Q: The target is a CARD domain-containing protein from Capitella teleta, or possibly one domain of it: MTFGCLGASQSLRLRILQSRGNMPLLSEQRKQILNVKRVELVESIQLHGLWSLLRSRKILTRPDEDRIKLNRTPFEQVCELLDHLEKRTDRDYDAFCECLKEDNQGYLVTDILLHGA

The starting design is a 92-residue minibinder: MSEQEKEQLVRRLGVLMIKKARAGVPMEEAIRAAEEFIAEHRFTADMLRQQVRRYRAKRAFQGDRLGAMLPYLDRLNERVKELARLLREAEQ

Predicted complex (target, then binder):
């Protein structure tokens, strides 16, 4: 049991460390939504009222916000925000949806972000 | 209607048009859907012109991602441009 279990135990430890060290990563389904629906999201997301909400929910830090705002156009800024979200967690995706609802953009959640299709 | 509401409606029209292009529906059906949305939400000529300007910018920025949808969206946005002209004349 002892040495034979080291391989299985090590695999389990790696899975636990990946879960904790990388945080629960965004699901493949949600990554697919962000990629397939990128044109629609870039078309529709309004950033003006969203910045403070994204900071409040800790989806962005101030350095994150400053980095995204270095992009000259809103299209570029939304693209950078979506790239940022892709690297975050399912919990942050849920929080992002709540931010949109709070900023009167809840239709994006129902029409695009909730549906995988 | 507030400026925020107008801006949101313009974006929703843009998404509607992208969805029709992605689904490949007949152009006449897409035009009817856009015209119904425009009428339902009482778009002004300025809002329609905003959509045309936004499409030009999006075409320049995301043309590669639009891909095969470009001829379809070009044609649909030409209709929006014509509606903007007609509606401006009616508003005079």
């Amino acid at each position: 049991m002892t040495f034979g279990c080291l391989g299985a135990s090590q695999s389990l430890r790696l899975r636990i460390l990946q879960s904790r060290g990388n945080m629960p990563l965004l699901s493949e389904q949600r990554k697919q939504i962000l990629n397939v629906k990128r044109v629609e999201l870039v078309e529709s997301i309004q950033l003006h009222g969203l910045w403070s909400l994204l900071r409040s929910r800790k989806i962005l830090t101030r350095p994150d916000e400053d980095r995204i705002k270095l992009n000259r156009t809103p299209f570029e800024q939304v693209c950078e925000l979506l790239d940022h979200l892709e690297k975050r967690t399912d919990r942050d995706y849920d929080a992002f949806c709540e931010c949109l609802k709070e900023d009167n953009q809840g239709y994006l959640v129902t029409d695009i972000l909730l549906h995988g299709a | 209607m507030s400026e925020q509401e107008k801006e949101q409606l313009v974006r929703r029209l843009g998404v509607l048009m992208i969805k029709k292009a992605r689904a490949g529906v007949p152009m006449e059906e897409a035009i009817r859907a856009a015209e119904e949305f425009i009428a339902e939400h009482r778009f002004t000529a300025d809002m329609l012109r905003q959509q045309v300007r936004r499409y030009r910018a999006k075409r320049a920025f995301q043309g590669d991602r639009l891909g095969a949808m470009l001829p379809y969206l070009d044609r649909l946005n030409e209709r929006v441009k014509e509606l903007a002209r007609l509606l401006r004349e009616a508003e005079q």

Where do they meet?

A: The site is mostly helical, including target V39, E40, V42, E43, S44, F75 and Y107, with I45, Q46 and N104 in loops. It mixes acidic side chains with hydrophobic surface, and the binder covers it mainly with helices 1 and 3. All structures here are models, and every binding outcome is predicted from them rather than measured. Each step edits the running best and is compared with it.

Q: What does Q62→F do in binder helix 3?

A: The predicted effect is positive. Glutamine rests against target V42, while phenylalanine covers V39 as well, and a nonpolar ring probably suits these valines better. Elsewhere, binder K19 gains a hydrogen bond to the target D111 backbone. The edit joins the running best.

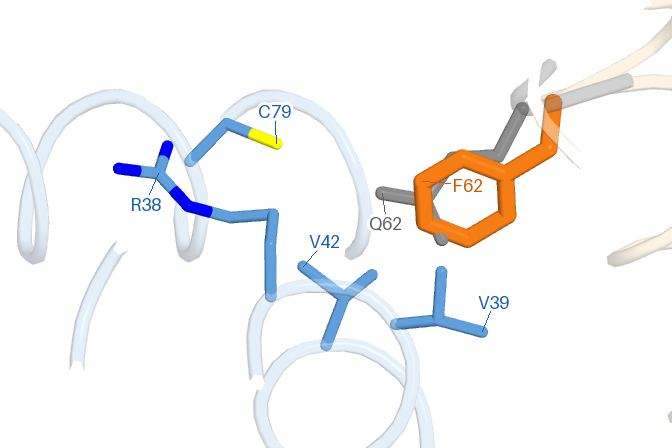
Q62→F near target V39 and V42, with the old side chain gray, the new one orange and target residues blue. Throughout, dashed lines are the polar contacts of just the one model drawn; the text counts only contacts that most of the models share.

Q: And R11→F, in helix 1?

A: It is predicted to be very damaging. Arginine hydrogen-bonds to the backbone of target E43 and I45 and lies against S44 and Q46. A phenyl ring cannot donate those bonds, which may be why the model finds no reliable placement for the binder.

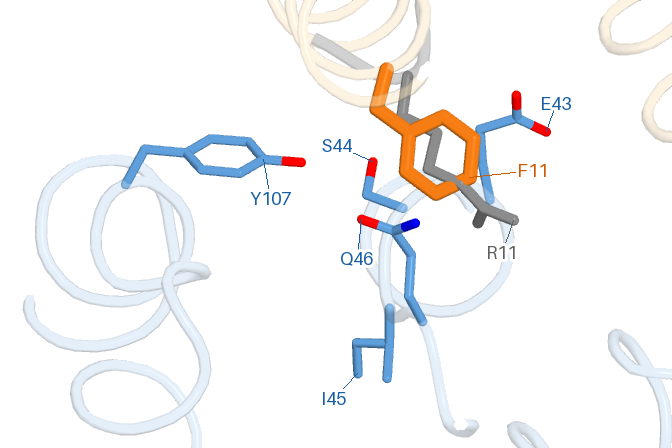
R11→F beside target E43, S44, I45 and Q46.

Q: What about a smaller residue there, R11→V?

A: Predicted affinity is much lower, and the binding arrangement is again uncertain. Since small and large replacements both suffer, bulk alone seems an unlikely cause.

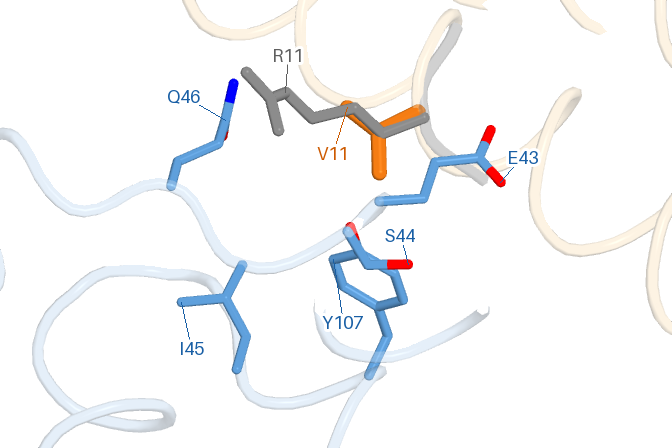
R11→V beside target E43, S44, I45 and Q46.

Q: How does K19→R fare in helix 1?

A: It is predicted to be tolerated, with essentially no change. Both positively charged side chains donate a hydrogen bond to the target D111 backbone, so they appear interchangeable. The running best keeps lysine.

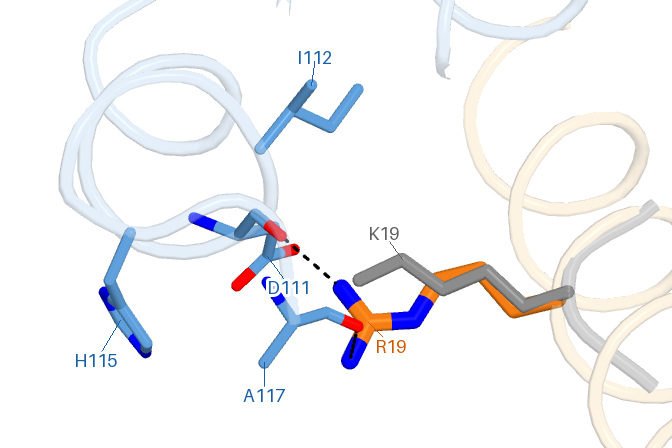
K19→R near target D111 and I112.

Q: What follows from V15→H, a turn earlier?

A: The predicted effect is negative. Valine sits against target E40, whereas histidine hydrogen-bonds to target S44 and D111 and touches Y107 and I112. However, binder Q8, R11 and I18 each give up an interaction, so the larger side chain may gain contacts at its neighbors' expense.

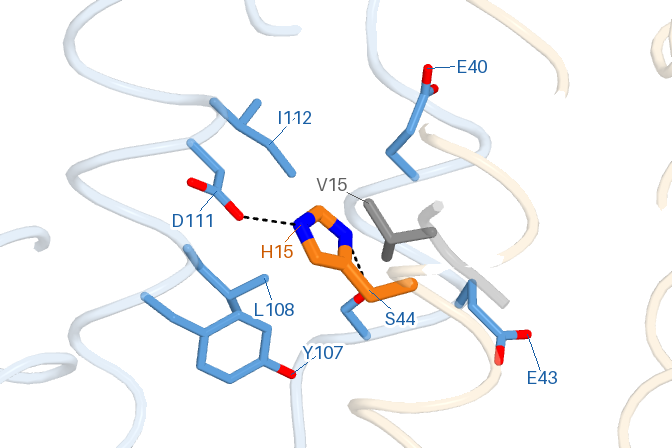
V15→H among target E40, S44, Y107, D111 and I112.

Q: And K19→L?

A: Predicted affinity is lower. Leucine loses the hydrogen bond to target D111 and only grazes E40. Together with the arginine result, this suggests that the position prefers a long, positive donor.

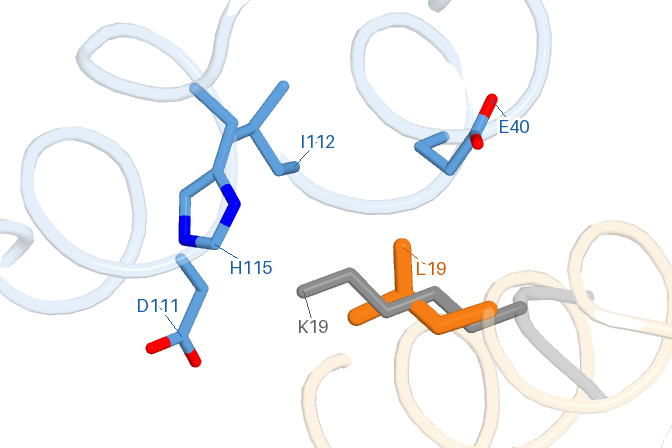
K19→L near target E40 and D111.

Q: What happens with R22→M, further along helix 1?

A: This is predicted to be damaging. Arginine forms a salt bridge with target E40 and a hydrogen bond to the V36 backbone. Methionine is long but uncharged and merely brushes E40, so the missing polar contacts probably explain the loss.

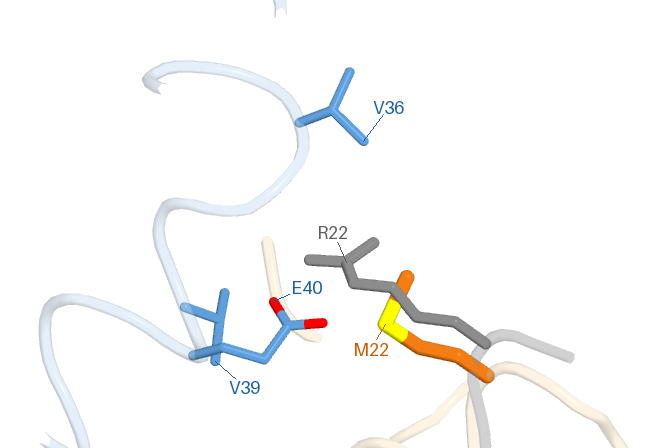
R22→M near target V36, V39 and E40.

Q: What does reversing a charge with R11→E do?

A: The predicted effect is strongly negative, and no dependable complex emerges. Glutamate cannot donate arginine's hydrogen bonds to the target backbone, and target E43 may also repel it.

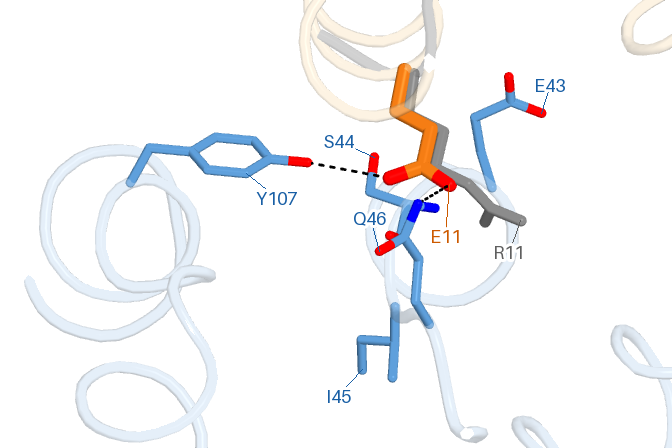
R11→E beside target E43, S44, I45 and Q46.

Q: How about its neighbor, with R12→Y?

A: Predicted affinity drops. Both side chains lie against target Y107, so the ring finds no new partner. Meanwhile, binder Q8, V15 and K19 lose contacts, perhaps because helix 1 shifts a little.

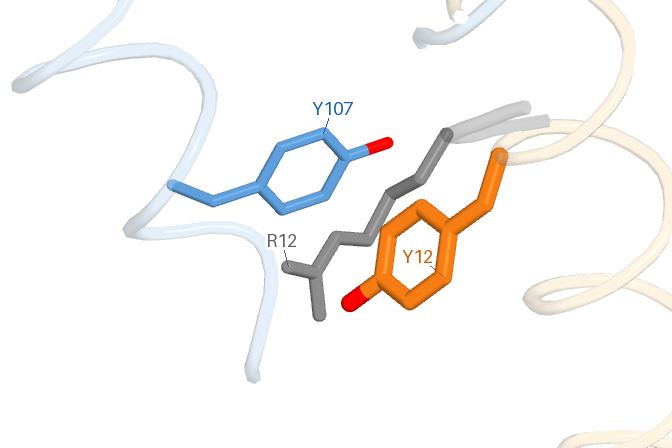
R12→Y beside target Y107.

Q: And E7→V, near the start of that helix?

A: The edit is predicted to be damaging. Either residue has only glancing contact with target Q46, which does not explain the result. The cost may be indirect, as binder R11 loses its bond to the target E43 backbone and binder V15 loses touch with target E40.

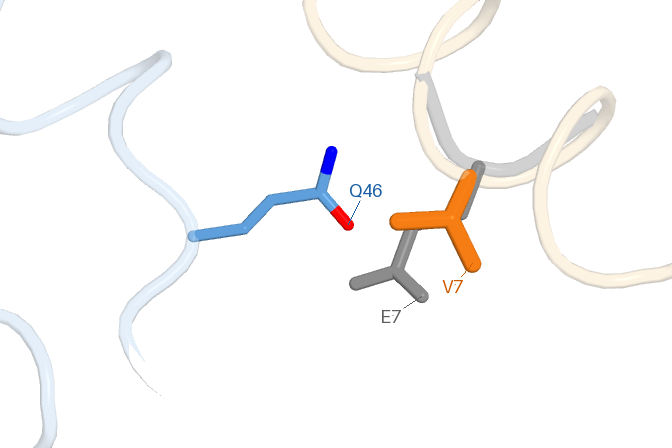
E7→V near target Q46.

Q: What does Q8→Y do next door?

A: Predicted affinity is far lower. Tyrosine preserves glutamine's contact with target Y107 but not its hydrogen bond to the N104 backbone. That bond may help seat helix 1, since binder V15 and K19 lose contacts too.

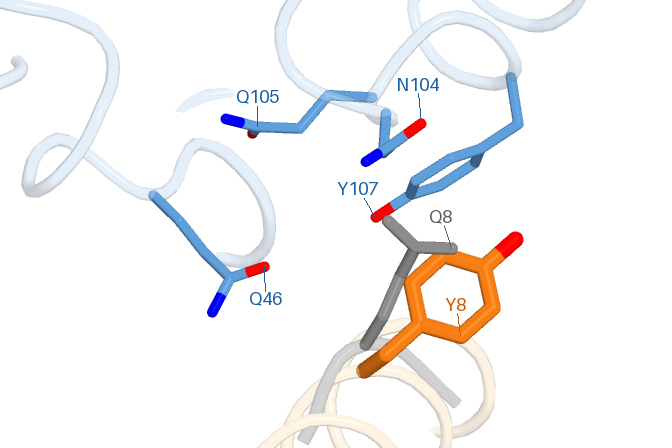
Q8→Y near target N104 and Y107.

Q: In helix 3, what comes of Q51→R?

A: It is predicted to be highly advantageous. Glutamine hardly reaches target E43, while the longer, positive arginine forms a salt bridge with it, the likely source of the gain. Binder F62 also picks up contact with target R38. The running best now carries R51 and F62.

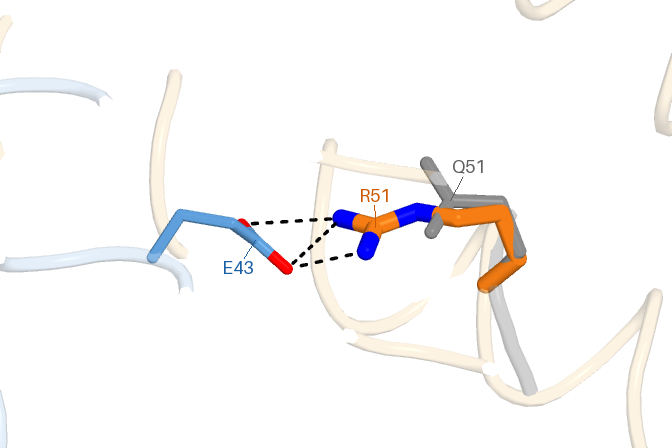
Q51→R beside target E43.

Q: And R54→N, a turn further on?

A: The predicted effect is negative. Arginine engages target E43 through both a salt bridge and a backbone hydrogen bond. Asparagine, apparently too short and lacking the charge, makes no lasting contact.

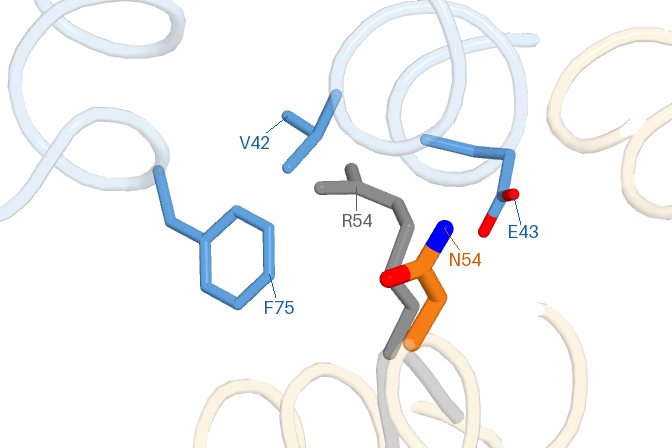
R54→N near target V42, E43 and F75.

Q: How does F61→Q fare in the same helix?

A: It is predicted to be severely damaging. Phenylalanine spans target F75, E76 and C79, but glutamine retains only F75. This patch seems to need a broad hydrophobic face.

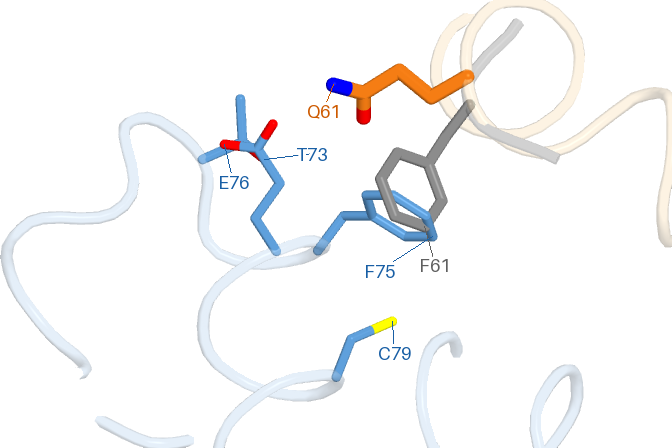
F61→Q near target F75, E76 and C79.

Q: What about A34→V, in helix 2?

A: The predicted effect is neutral. Neither residue has a persistent contact with the target, consistent with a position outside the interface. Alanine stays.

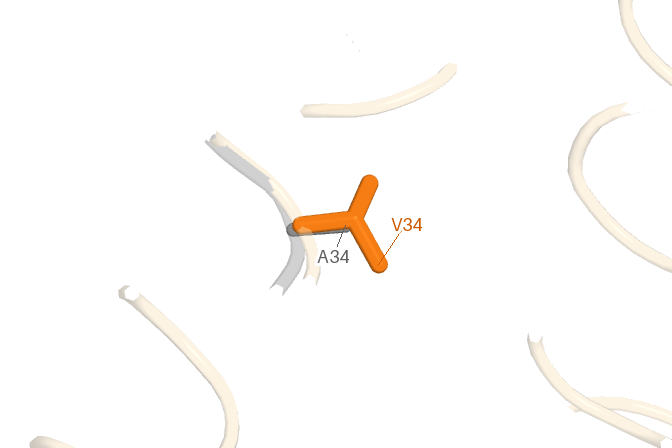
A34→V, with no target residue close enough to be drawn.

Q: And R11→I, back in helix 1?

A: Predicted affinity falls sharply. Isoleucine still lies against target S44 and Q46, but the hydrogen bonds, which in the current running best reach the backbone of E43, S44 and I45, are gone. Filling the space is apparently not enough without them.

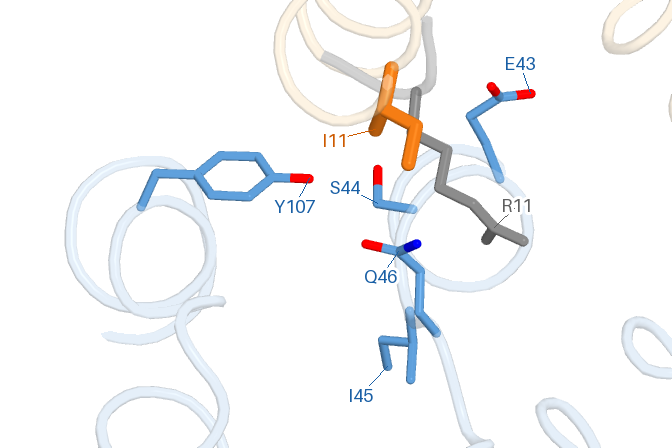
R11→I beside target E43, S44, I45 and Q46.

Q: What does K58→F do in helix 3?

A: Predicted affinity is higher. Lysine touches target V39 and F75 and forms a salt bridge with E43, while phenylalanine gives up the bridge and nestles against all of them. With binder R51 and R54 already pairing with that glutamate, hydrophobic coverage may be worth more here than further charge. F58 is carried forward.

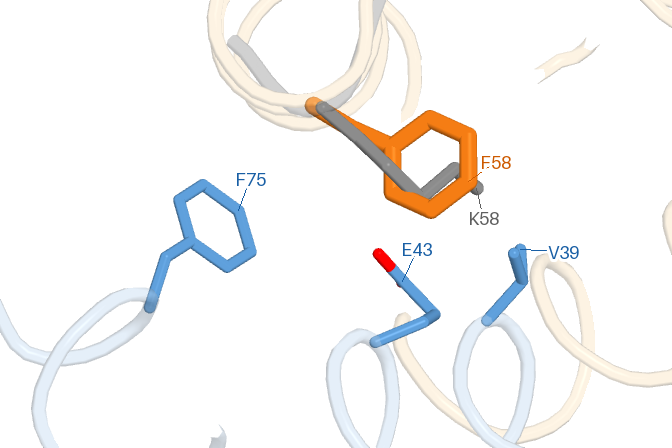
K58→F among target V39, E43 and F75.

Q: With F58 in place, what does R54→N do?

A: Here the predicted effect is strongly negative, more so than before. Arginine now packs against target E43 and F75 in addition to its polar bonds, and asparagine keeps none of this. The loss of lysine's salt bridge at binder position 58 may also leave more resting on R54.

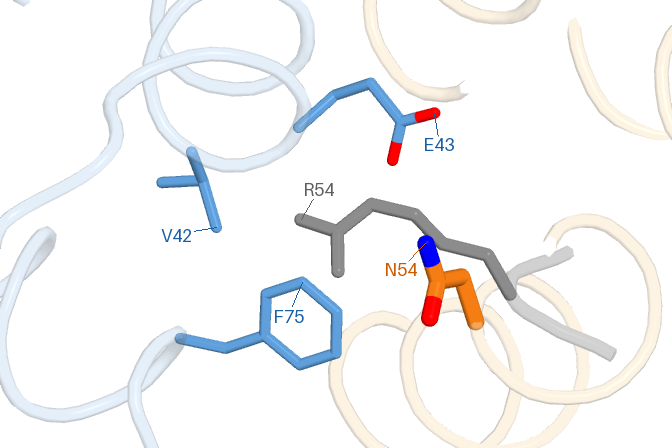
R54→N near target V42, E43 and F75.

Q: And R54→L?

A: It is predicted to be damaging, though less so than asparagine on this running best. Leucine holds on to target F75 but loses E43. Arginine thus seems to supply both packing and polar bonding, and leucine replaces only some of the packing.

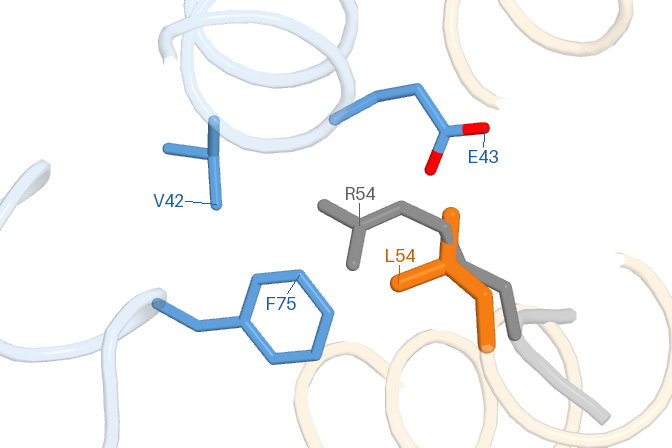
R54→L near target V42, E43 and F75.

Q: Which design is best overall?

A: It combines Q62→F, Q51→R and K58→F, with a confidently modeled interface and much higher predicted affinity than the start. Its sequence is: MSEQEKEQLVRRLGVLMIKKARAGVPMEEAIRAAEEFIAEHRFTADMLRQRVRRYRAFRAFFGDRLGAMLPYLDRLNERVKELARLLREAEQ

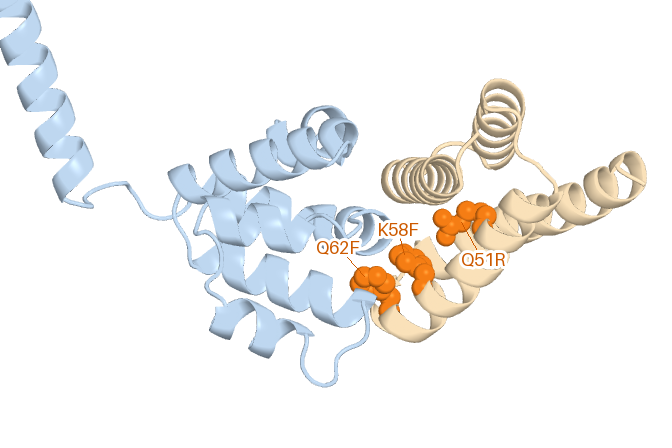
The whole final complex, with the target pale blue, the binder pale orange and the side chains that differ from the start as orange spheres.

Q: What does this target want from a binder?

A: The predictions favor long hydrogen-bond donors along helix 1, with binder R11 reaching the target backbone around S44 and I45, Q8 reaching that of N104, and R22 pairing with target E40. Binder position 19 does equally well with lysine or arginine, although its bond to target D111 is absent from the final model.

On helix 3, they favor arginines at 51 and 54 facing target E43, and phenylalanines at 58, 61 and 62 covering target V39, V42, F75 and C79.

They disfavor hydrophobic or acidic replacements for binder R11, uncharged ones for K19, R22 or R54, and glutamine at 61. Tyrosine at 8 or 12, histidine at 15 and valine at 7 are also best avoided. Aromatic rings appear to pay off over the target's hydrophobic patch, but not in place of side chains that bond to its backbone.